Side-chain swaps in an antibody against a sulfur relay protein

The target was a bacterial sulfur relay protein of the TusE/DsrC/DsvC family. Its site was a largely helical surface, where many acidic side chains lay around a tryptophan and a few other nonpolar residues. The binder was an antibody Fv, made of heavy-chain and light-chain variable domains.

Target sequence: MAAVIEHNGKTYNVDEDGFLANGMEEWDEGWVDYVKSAEGISELTDEHQKVIDALQEYYKKNGIAPMVRILSKTTGFPLKRIYELFPSGPGKGACKMAGLPKPTGCV

Starting design: VH: QITLKESGPTLVKPTQTLTLTCTFSGFSLSSSFVKISWIRQPPGKALEWLASISSKEDDGNNPSLKSRLTVTKDTSKNQVVLTMTNMDPVDTATYYCARQRRGFGYQYTIMIWGQGTLVTVSS VL: DIQMTQSPSSLSTSVGDRVTITCRASQDIDNSVAWYQQKPGKAPKLLIYAASRLQSGVASRFSGSGSGTDFTFTISSLQPEDVATYFCQQYYSTRLTFGQGTKLEIK

Modelled complex:
Amino acid sequence: MAAVIEHNGKTYNVDEDGFLANGMEEWDEGWVDYVKSAEGISELTDEHQKVIDALQEYYKKNGIAPMVRILSKTTGFPLKRIYELFPSGPGKGACKMAGLPKPTGCV
Amino acid sequence: QITLKESGPTLVKPTQTLTLTCTFSGFSLSSSFVKISWIRQPPGKALEWLASISSKEDDGNNPSLKSRLTVTKDTSKNQVVLTMTNMDPVDTATYYCARQRRGFGYQYTIMIWGQGTLVTVSS
Amino acid sequence: DIQMTQSPSSLSTSVGDRVTITCRASQDIDNSVAWYQQKPGKAPKLLIYAASRLQSGVASRFSGSGSGTDFTFTISSLQPEDVATYFCQQYYSTRLTFGQGTKLEIK
């Protein structure tokens, strides 16, 4: 069942796991700020943005989330660093922030 | 409140270099969610994108004008500067700077435009 | 570059009429289309983005539809204040391109 999230006066439709229901059309800075707060991230850095960019470009090209090995290679960040950047990890943290649907391979 | 304002000469002679400044407020170019673009519109004609600049190294110029265009930024002054060399009467246009917002897949939508400044290239 | 072919180039109709303007992209651009209104001597104003999303503060008589290569902009009931030139614009590519515009007049 879909749900609605409100953040700073904007609404977002999410799936039952809290992923943005139509990220390719609905994703924006407000969604990133919402997930940032939920993850307890104090400040988004260039490294965070690099992960988000890699996820979105891969998804746009391939229609699925990258496997963690591919994400790590593309960004140059080992998995440990991705967890440091996104406490809930590459799936529930990074893919969610990037507006991807719930991944099966980015865990 | 977000604003952008173009400033510079309104009359330029052929072969001269045009320098236009976009002064903006209400946002920072340090955010990865923002770009500033220069766009021009010859009288009665379609809009033409000239160049974009952001906080990242992914700045871009319209390839048909690439050798003539330089865009620089001064984030401490909230300014972006367009330099266009070897001006010709066909370059007569209204020049806009505009703020873009990032969307999914590294795509940016123009959300807010400056008022524009008419630059006439004539002897 | 991605070309945006807009039609018609001009249109003269009556207050209350339904107005339809189309744009065709030279390649598949998903929904990465914006529509702008420009009044004489003024900067363009964003009306629609993501092909069908209404910008905040824009009247509901404006709408957009389409995906892929064919896009439509509609004014459901023309008002006197809608006299302007309307442009489509693609942002699928970082090299932004615009339609040539449709000049809308009231007869």

All structures and binding effects described here were computed, and none was measured in a laboratory. Residues are numbered sequentially along each chain, without an antibody numbering scheme. Each trial altered the working design, meaning the best one found up to that point.

Trial 1. As a result of heavy-chain F104I and light-chain N31L, predicted affinity fell sharply. F104, in CDR-H3, had nestled against target G23, M24, W27, Q56, Y59, G99 and L100, whereas N31 had only grazed target E25. The variant could not be placed reliably and was dropped. Isoleucine may have covered too little of the ring's footprint, although the two swaps were not separated.

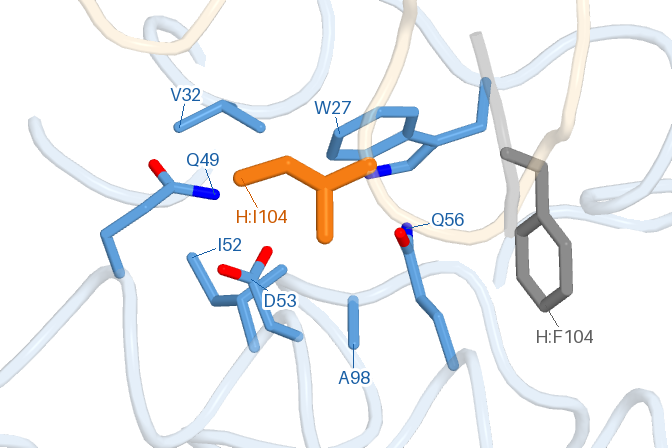
Heavy-chain F104I overlaid on the earlier pose near target W27, I52 and Q56, with the old side chain gray, the new one orange and target residues blue. Only one of the repeated predictions is pictured each time, with dashes for its possible hydrogen bonds; a bond that most other predictions lack is treated as absent in the text.

Trial 2. The effect of heavy-chain F33N and light-chain D30E on modelled binding was severely detrimental. F33, in CDR-H1, had rested against target W27, E29 and V32, while D30 had scarcely reached target M24 and K60. No dependable pose emerged. Trading a large nonpolar ring for a small amide seemed a likelier cause than lengthening a peripheral acid.

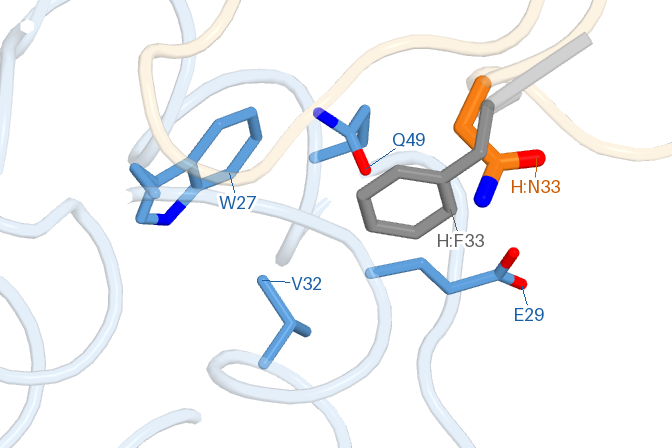
Heavy-chain F33N overlaid on the earlier pose beside target W27, E29, V32 and Q49.

Trial 3. The heavy-chain F33S and R102T swaps greatly compromised predicted affinity. Besides the F33 ring, they removed an arginine that had lain against target W27, formed a salt bridge with D53 and hydrogen-bonded to Q56. Short hydroxyl side chains presumably lacked the bulk and charge to substitute. The pose became uncertain, and the starting design was retained.

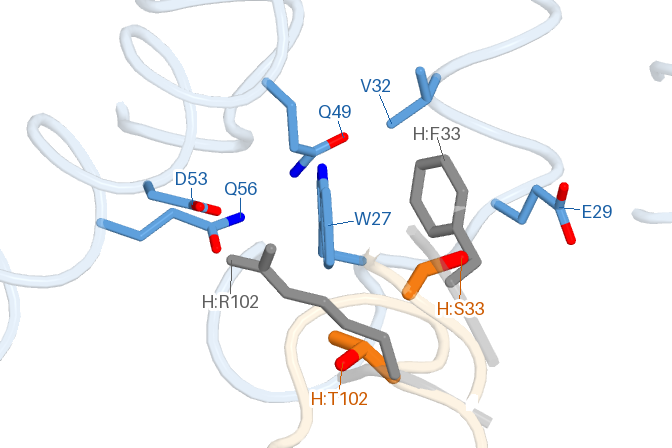
Heavy-chain F33S and R102T overlaid on the earlier pose near target W27, V32, D53 and Q56.

Trial 4. Heavy-chain G103R and G105L were evaluated next, and the result was a tighter predicted binder than the working design. L105 kept the glycine's backbone hydrogen bond to target Q56 and added packing against Q56, E57 and K60, whose side chains offer hydrocarbon stretches beneath their polar tips. R103 only brushed target W27 and D28, much as the glycine had brushed W27 and Q56. The pose also shifted: heavy-chain F33 left target W27 and reached Q49 and I52, and heavy-chain R99 paired with target E29. Heavy-chain R102 lost its hydrogen bond to target Q56, and F104 its contact with target Y59. The gains apparently outweighed the losses, and both swaps were kept.

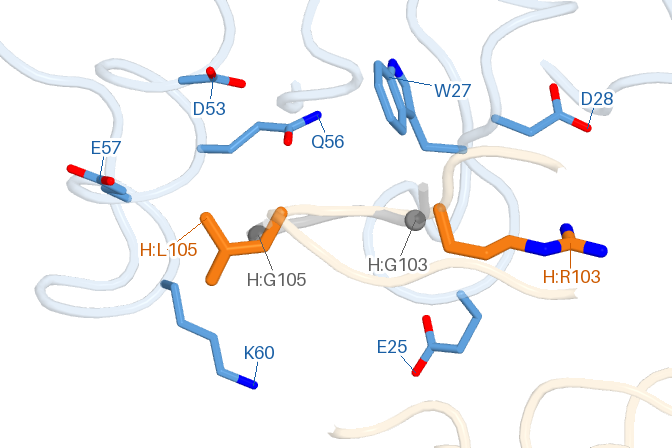
Heavy-chain G103R and G105L with target W27, D28, Q56, E57 and K60.

Trial 5. Swapping in heavy-chain S32L and K56N made the antibody a stronger predicted binder. S32 had hydrogen-bonded to target Q49, whereas leucine packed against L44, T45 and Q49. In CDR-H2, K56 had hardly met target D46, whereas asparagine hydrogen-bonded to Q49. Heavy-chain F33 also regained target W27. The pair plausibly buried more surface while still giving Q49 a polar partner, and both swaps joined the working design.

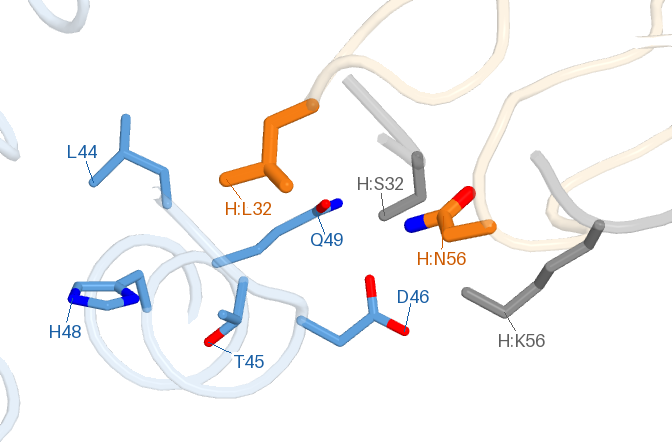
Heavy-chain S32L and K56N near target L44, T45, D46 and Q49, with the old binder overlaid on the new pose.

Trial 6. Carrying heavy-chain R102S and R103V, the antibody was greatly impaired in computed binding. In the working design, R102 contacted target W27 and D53 and made backbone hydrogen bonds with E29. R103 by now formed a salt bridge with target D28, despite the like charge of target K10 nearby. Removing two positive charges from this acidic site probably explained the loss, though the variant gave no trustworthy pose.

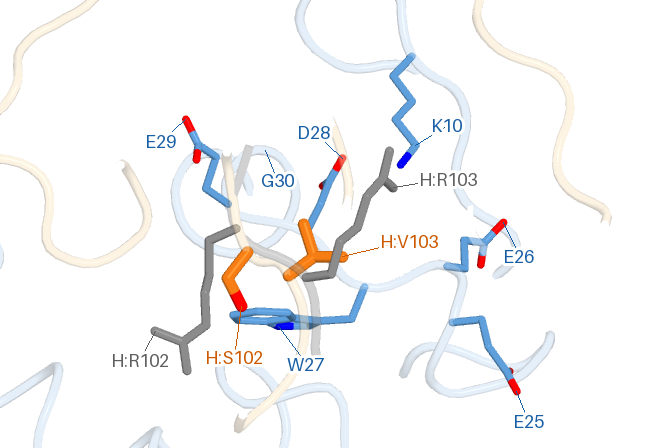
Heavy-chain R102S and R103V overlaid on the earlier pose near target K10, W27, D28 and E29.

Trial 7. With heavy-chain R101G and Y106K, expected affinity decreased steeply. R101 had lain along target D28 and E29, forming a salt bridge with D28. Y106 had leaned on target D53 and E57, hydrogen-bonding to E57. The new contacts could not be established. Glycine may have cost the salt bridge and loosened the loop, but this trial alone could not apportion the damage.

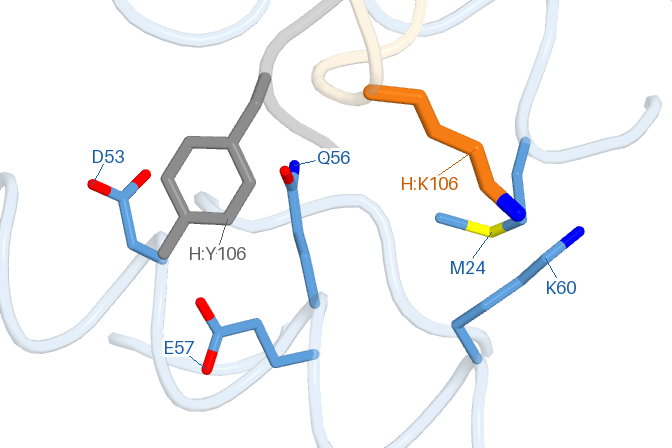
Heavy-chain Y106K overlaid on the earlier pose near target D53, Q56 and E57.

Trial 8. The predicted effect of heavy-chain F104V and light-chain R53Y was strongly unfavorable. F104 had covered target M24, W27 and Q56. R53, in CDR-L2, had formed a salt bridge with target E25 and a hydrogen bond to the backbone of N22. The variant found no convincing placement. Either the smaller nonpolar surface of valine or the missing charge on tyrosine could have been responsible.

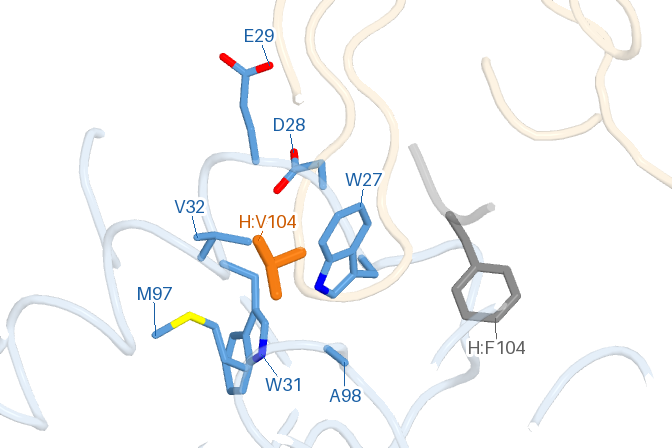
Heavy-chain F104V overlaid on the earlier pose near target W27, V32 and A98.

Trial 9. The heavy-chain R102W and L105H swaps badly compromised modelled affinity. Tryptophan offered bulk but no charge to replace the salt bridge with target D53. Histidine put a polar ring where leucine had fitted against target Q56, E57 and K60. Either mismatch might have mattered, but the pose was too uncertain to tell.

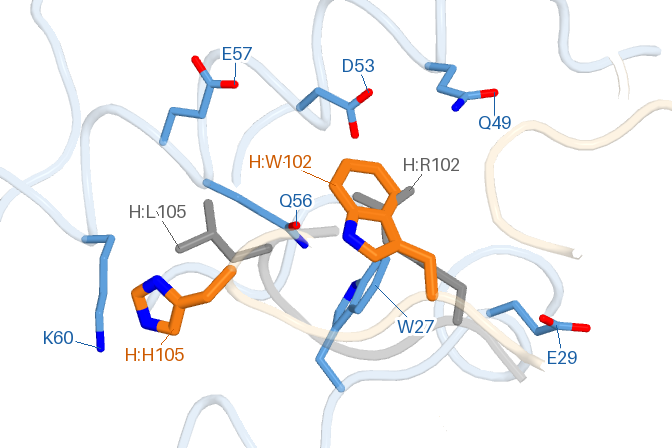
Heavy-chain R102W and L105H overlaid on the earlier pose near target W27, D53, Q56, E57 and K60.

Trial 10. Heavy-chain R103K and light-chain Y49H were tested together, and gave a far looser predicted binder. Lysine kept the charge but lost the salt bridge with target D28, merely skimming E25 and W27. Framework residue Y49 had lightly touched target K10, E25 and E26, while histidine made no lasting contact. Target E29 also lost its packing with heavy-chain F33 and its backbone hydrogen bonds with heavy-chain R102. This suggested that arginine's reach and forked tip helped seat the loop, although the light-chain swap may have contributed.

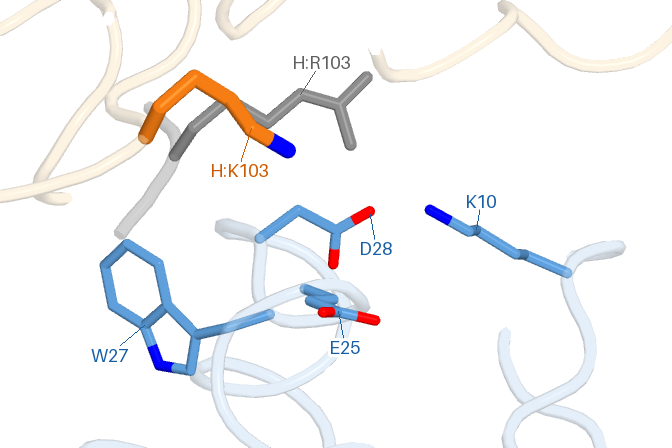
Heavy-chain R103K with target K10, E25, W27 and D28.

Trial 11. Swapping in heavy-chain R102N and Y106N left a much weaker predicted binder. Both original residues had met target D53, with R102 also engaging W27 and E29, and Y106 engaging E57. No reliable complex was obtained. The asparagines were probably too short to span those contacts, and neither could balance the charge of D53.

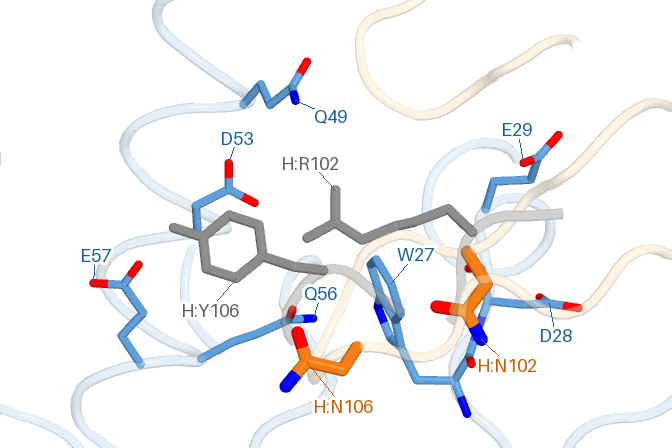
Heavy-chain R102N and Y106N overlaid on the earlier pose near target W27, E29, D53 and E57.

Trial 12. Carrying heavy-chain R102N and R103M, the antibody fell far behind the working design in predicted binding. The arginines had paired with target D53 and D28, respectively. Methionine preserved much of arginine's length, but neither replacement could form a salt bridge. The unresolved pose echoed trial 6 and again pointed toward lost charge pairing.

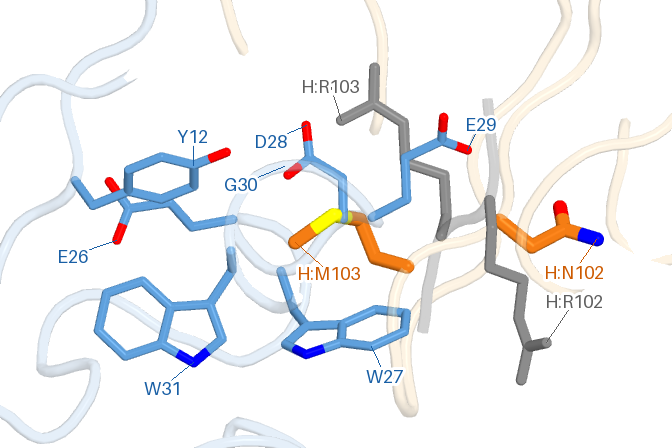
Heavy-chain R102N and R103M overlaid on the earlier pose near target W27, D28 and E29.

Trial 13. As a result of heavy-chain Y106K and light-chain N31R, predicted affinity increased. R31, in CDR-L1, turned a hydrogen bond with target E25 into a salt bridge. K106 still lay against target D53 but gave up the tyrosine's contacts with E57. Elsewhere, heavy-chain N56 gained a hydrogen bond to target D46, heavy-chain E57 gained one to target Q49, and heavy-chain F104 reached target G23. Extra positive charge plausibly suited the acidic surface, and both swaps were carried forward. Because Y106K was tolerated here, R101G became the likelier cause of the loss in trial 7.

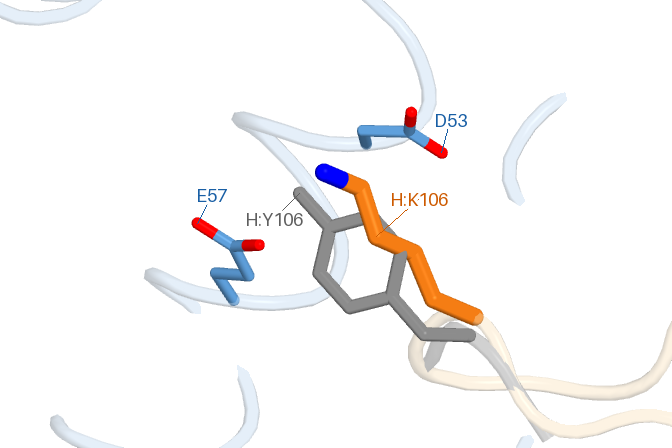
Heavy-chain Y106K with target D53 and E57.

Trial 14. The effect of heavy-chain L32S and R101G on computed binding was highly detrimental. L32 had covered target L44, T45 and Q49, and R101 had held target D28 and E29. Shrinking both probably weakened two separate patches at once, though the variant had no well-defined pose to confirm this.

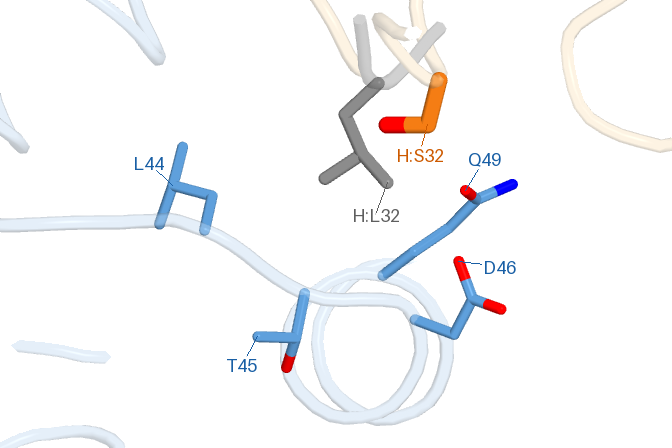
Heavy-chain L32S overlaid on the earlier pose near target L44, T45 and Q49.

Trial 15. The heavy-chain R103Y and light-chain R31N swaps severely reduced predicted affinity. R103 had paired with target D28, and R31 with target E25. Tyrosine and asparagine can donate hydrogen bonds but carry no charge, so they were presumably poorer partners for these acids. Their actual contacts remained undetermined.

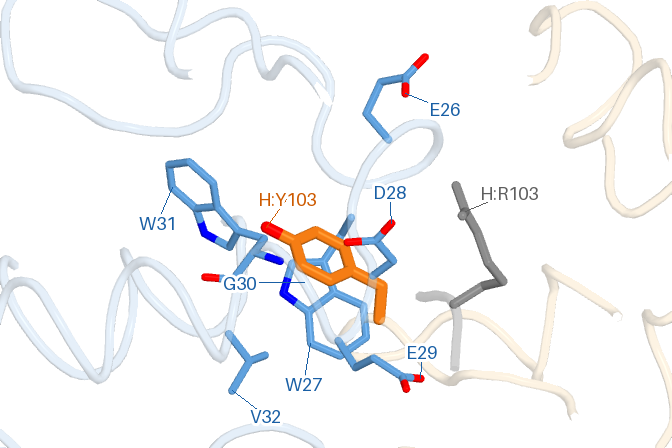
Heavy-chain R103Y overlaid on the earlier pose near target W27, D28 and E29.

Trial 16. Heavy-chain R101N and R103G were evaluated, and the variant was expected to bind far more loosely than the working design. Both arginines had formed salt bridges with target D28, and leaving that acid without either partner was a plausible cause. No credible pose was found, and the swaps were discarded.

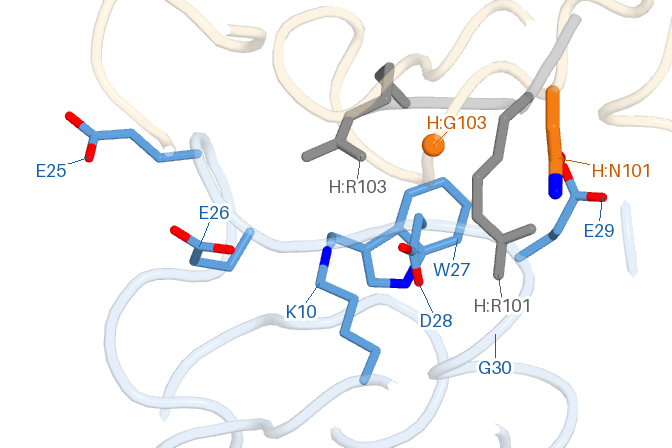
Heavy-chain R101N and R103G overlaid on the earlier pose near target K10, D28 and E29.

The best design overall came from trial 13. It carried heavy-chain S32L, K56N, G103R, G105L and Y106K with light-chain N31R. It was predicted to bind far better than the start, through a confidently modelled interface.

Final design: VH: QITLKESGPTLVKPTQTLTLTCTFSGFSLSSLFVKISWIRQPPGKALEWLASISSNEDDGNNPSLKSRLTVTKDTSKNQVVLTMTNMDPVDTATYYCARQRRRFLKQYTIMIWGQGTLVTVSS VL: DIQMTQSPSSLSTSVGDRVTITCRASQDIDRSVAWYQQKPGKAPKLLIYAASRLQSGVASRFSGSGSGTDFTFTISSLQPEDVATYFCQQYYSTRLTFGQGTKLEIK

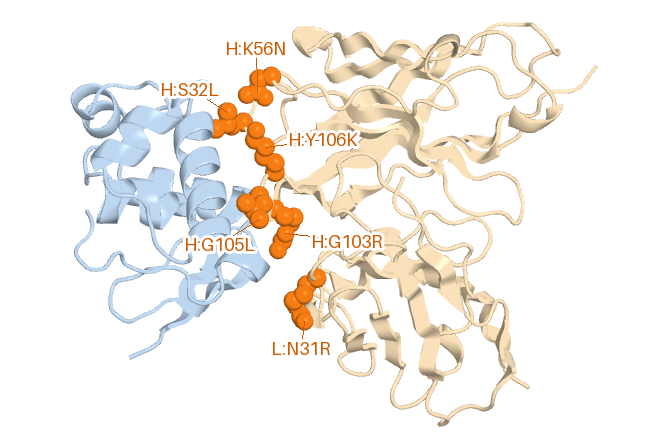
The whole final complex, with the target pale blue, the binder pale orange and side chains that differ from the start as orange spheres.

The predictions favored a positively charged binder centered on CDR-H3. Heavy-chain R101 and R103 met target D28, heavy-chain R99 met target E29, and heavy-chain R102 met target D53. Light-chain R31 and R53 extended this pairing to the acidic patch at target E25 and E26, while light-chain D30 complemented target K60.

They also favored phenylalanines at heavy-chain 33 and 104, both against target W27, and leucines at heavy-chain 32 and 105, against the patches around target L44 and Q56. Heavy-chain N56 supplied an amide for hydrogen bonds with target D46 and Q49, and heavy-chain 106 accommodated tyrosine or lysine.

The predictions disfavored variants that shrank the phenylalanines, made the leucines polar or replaced the interface arginines, even with lysine at heavy-chain 103. Since the swaps always came in pairs, each preference at a single position remained an inference.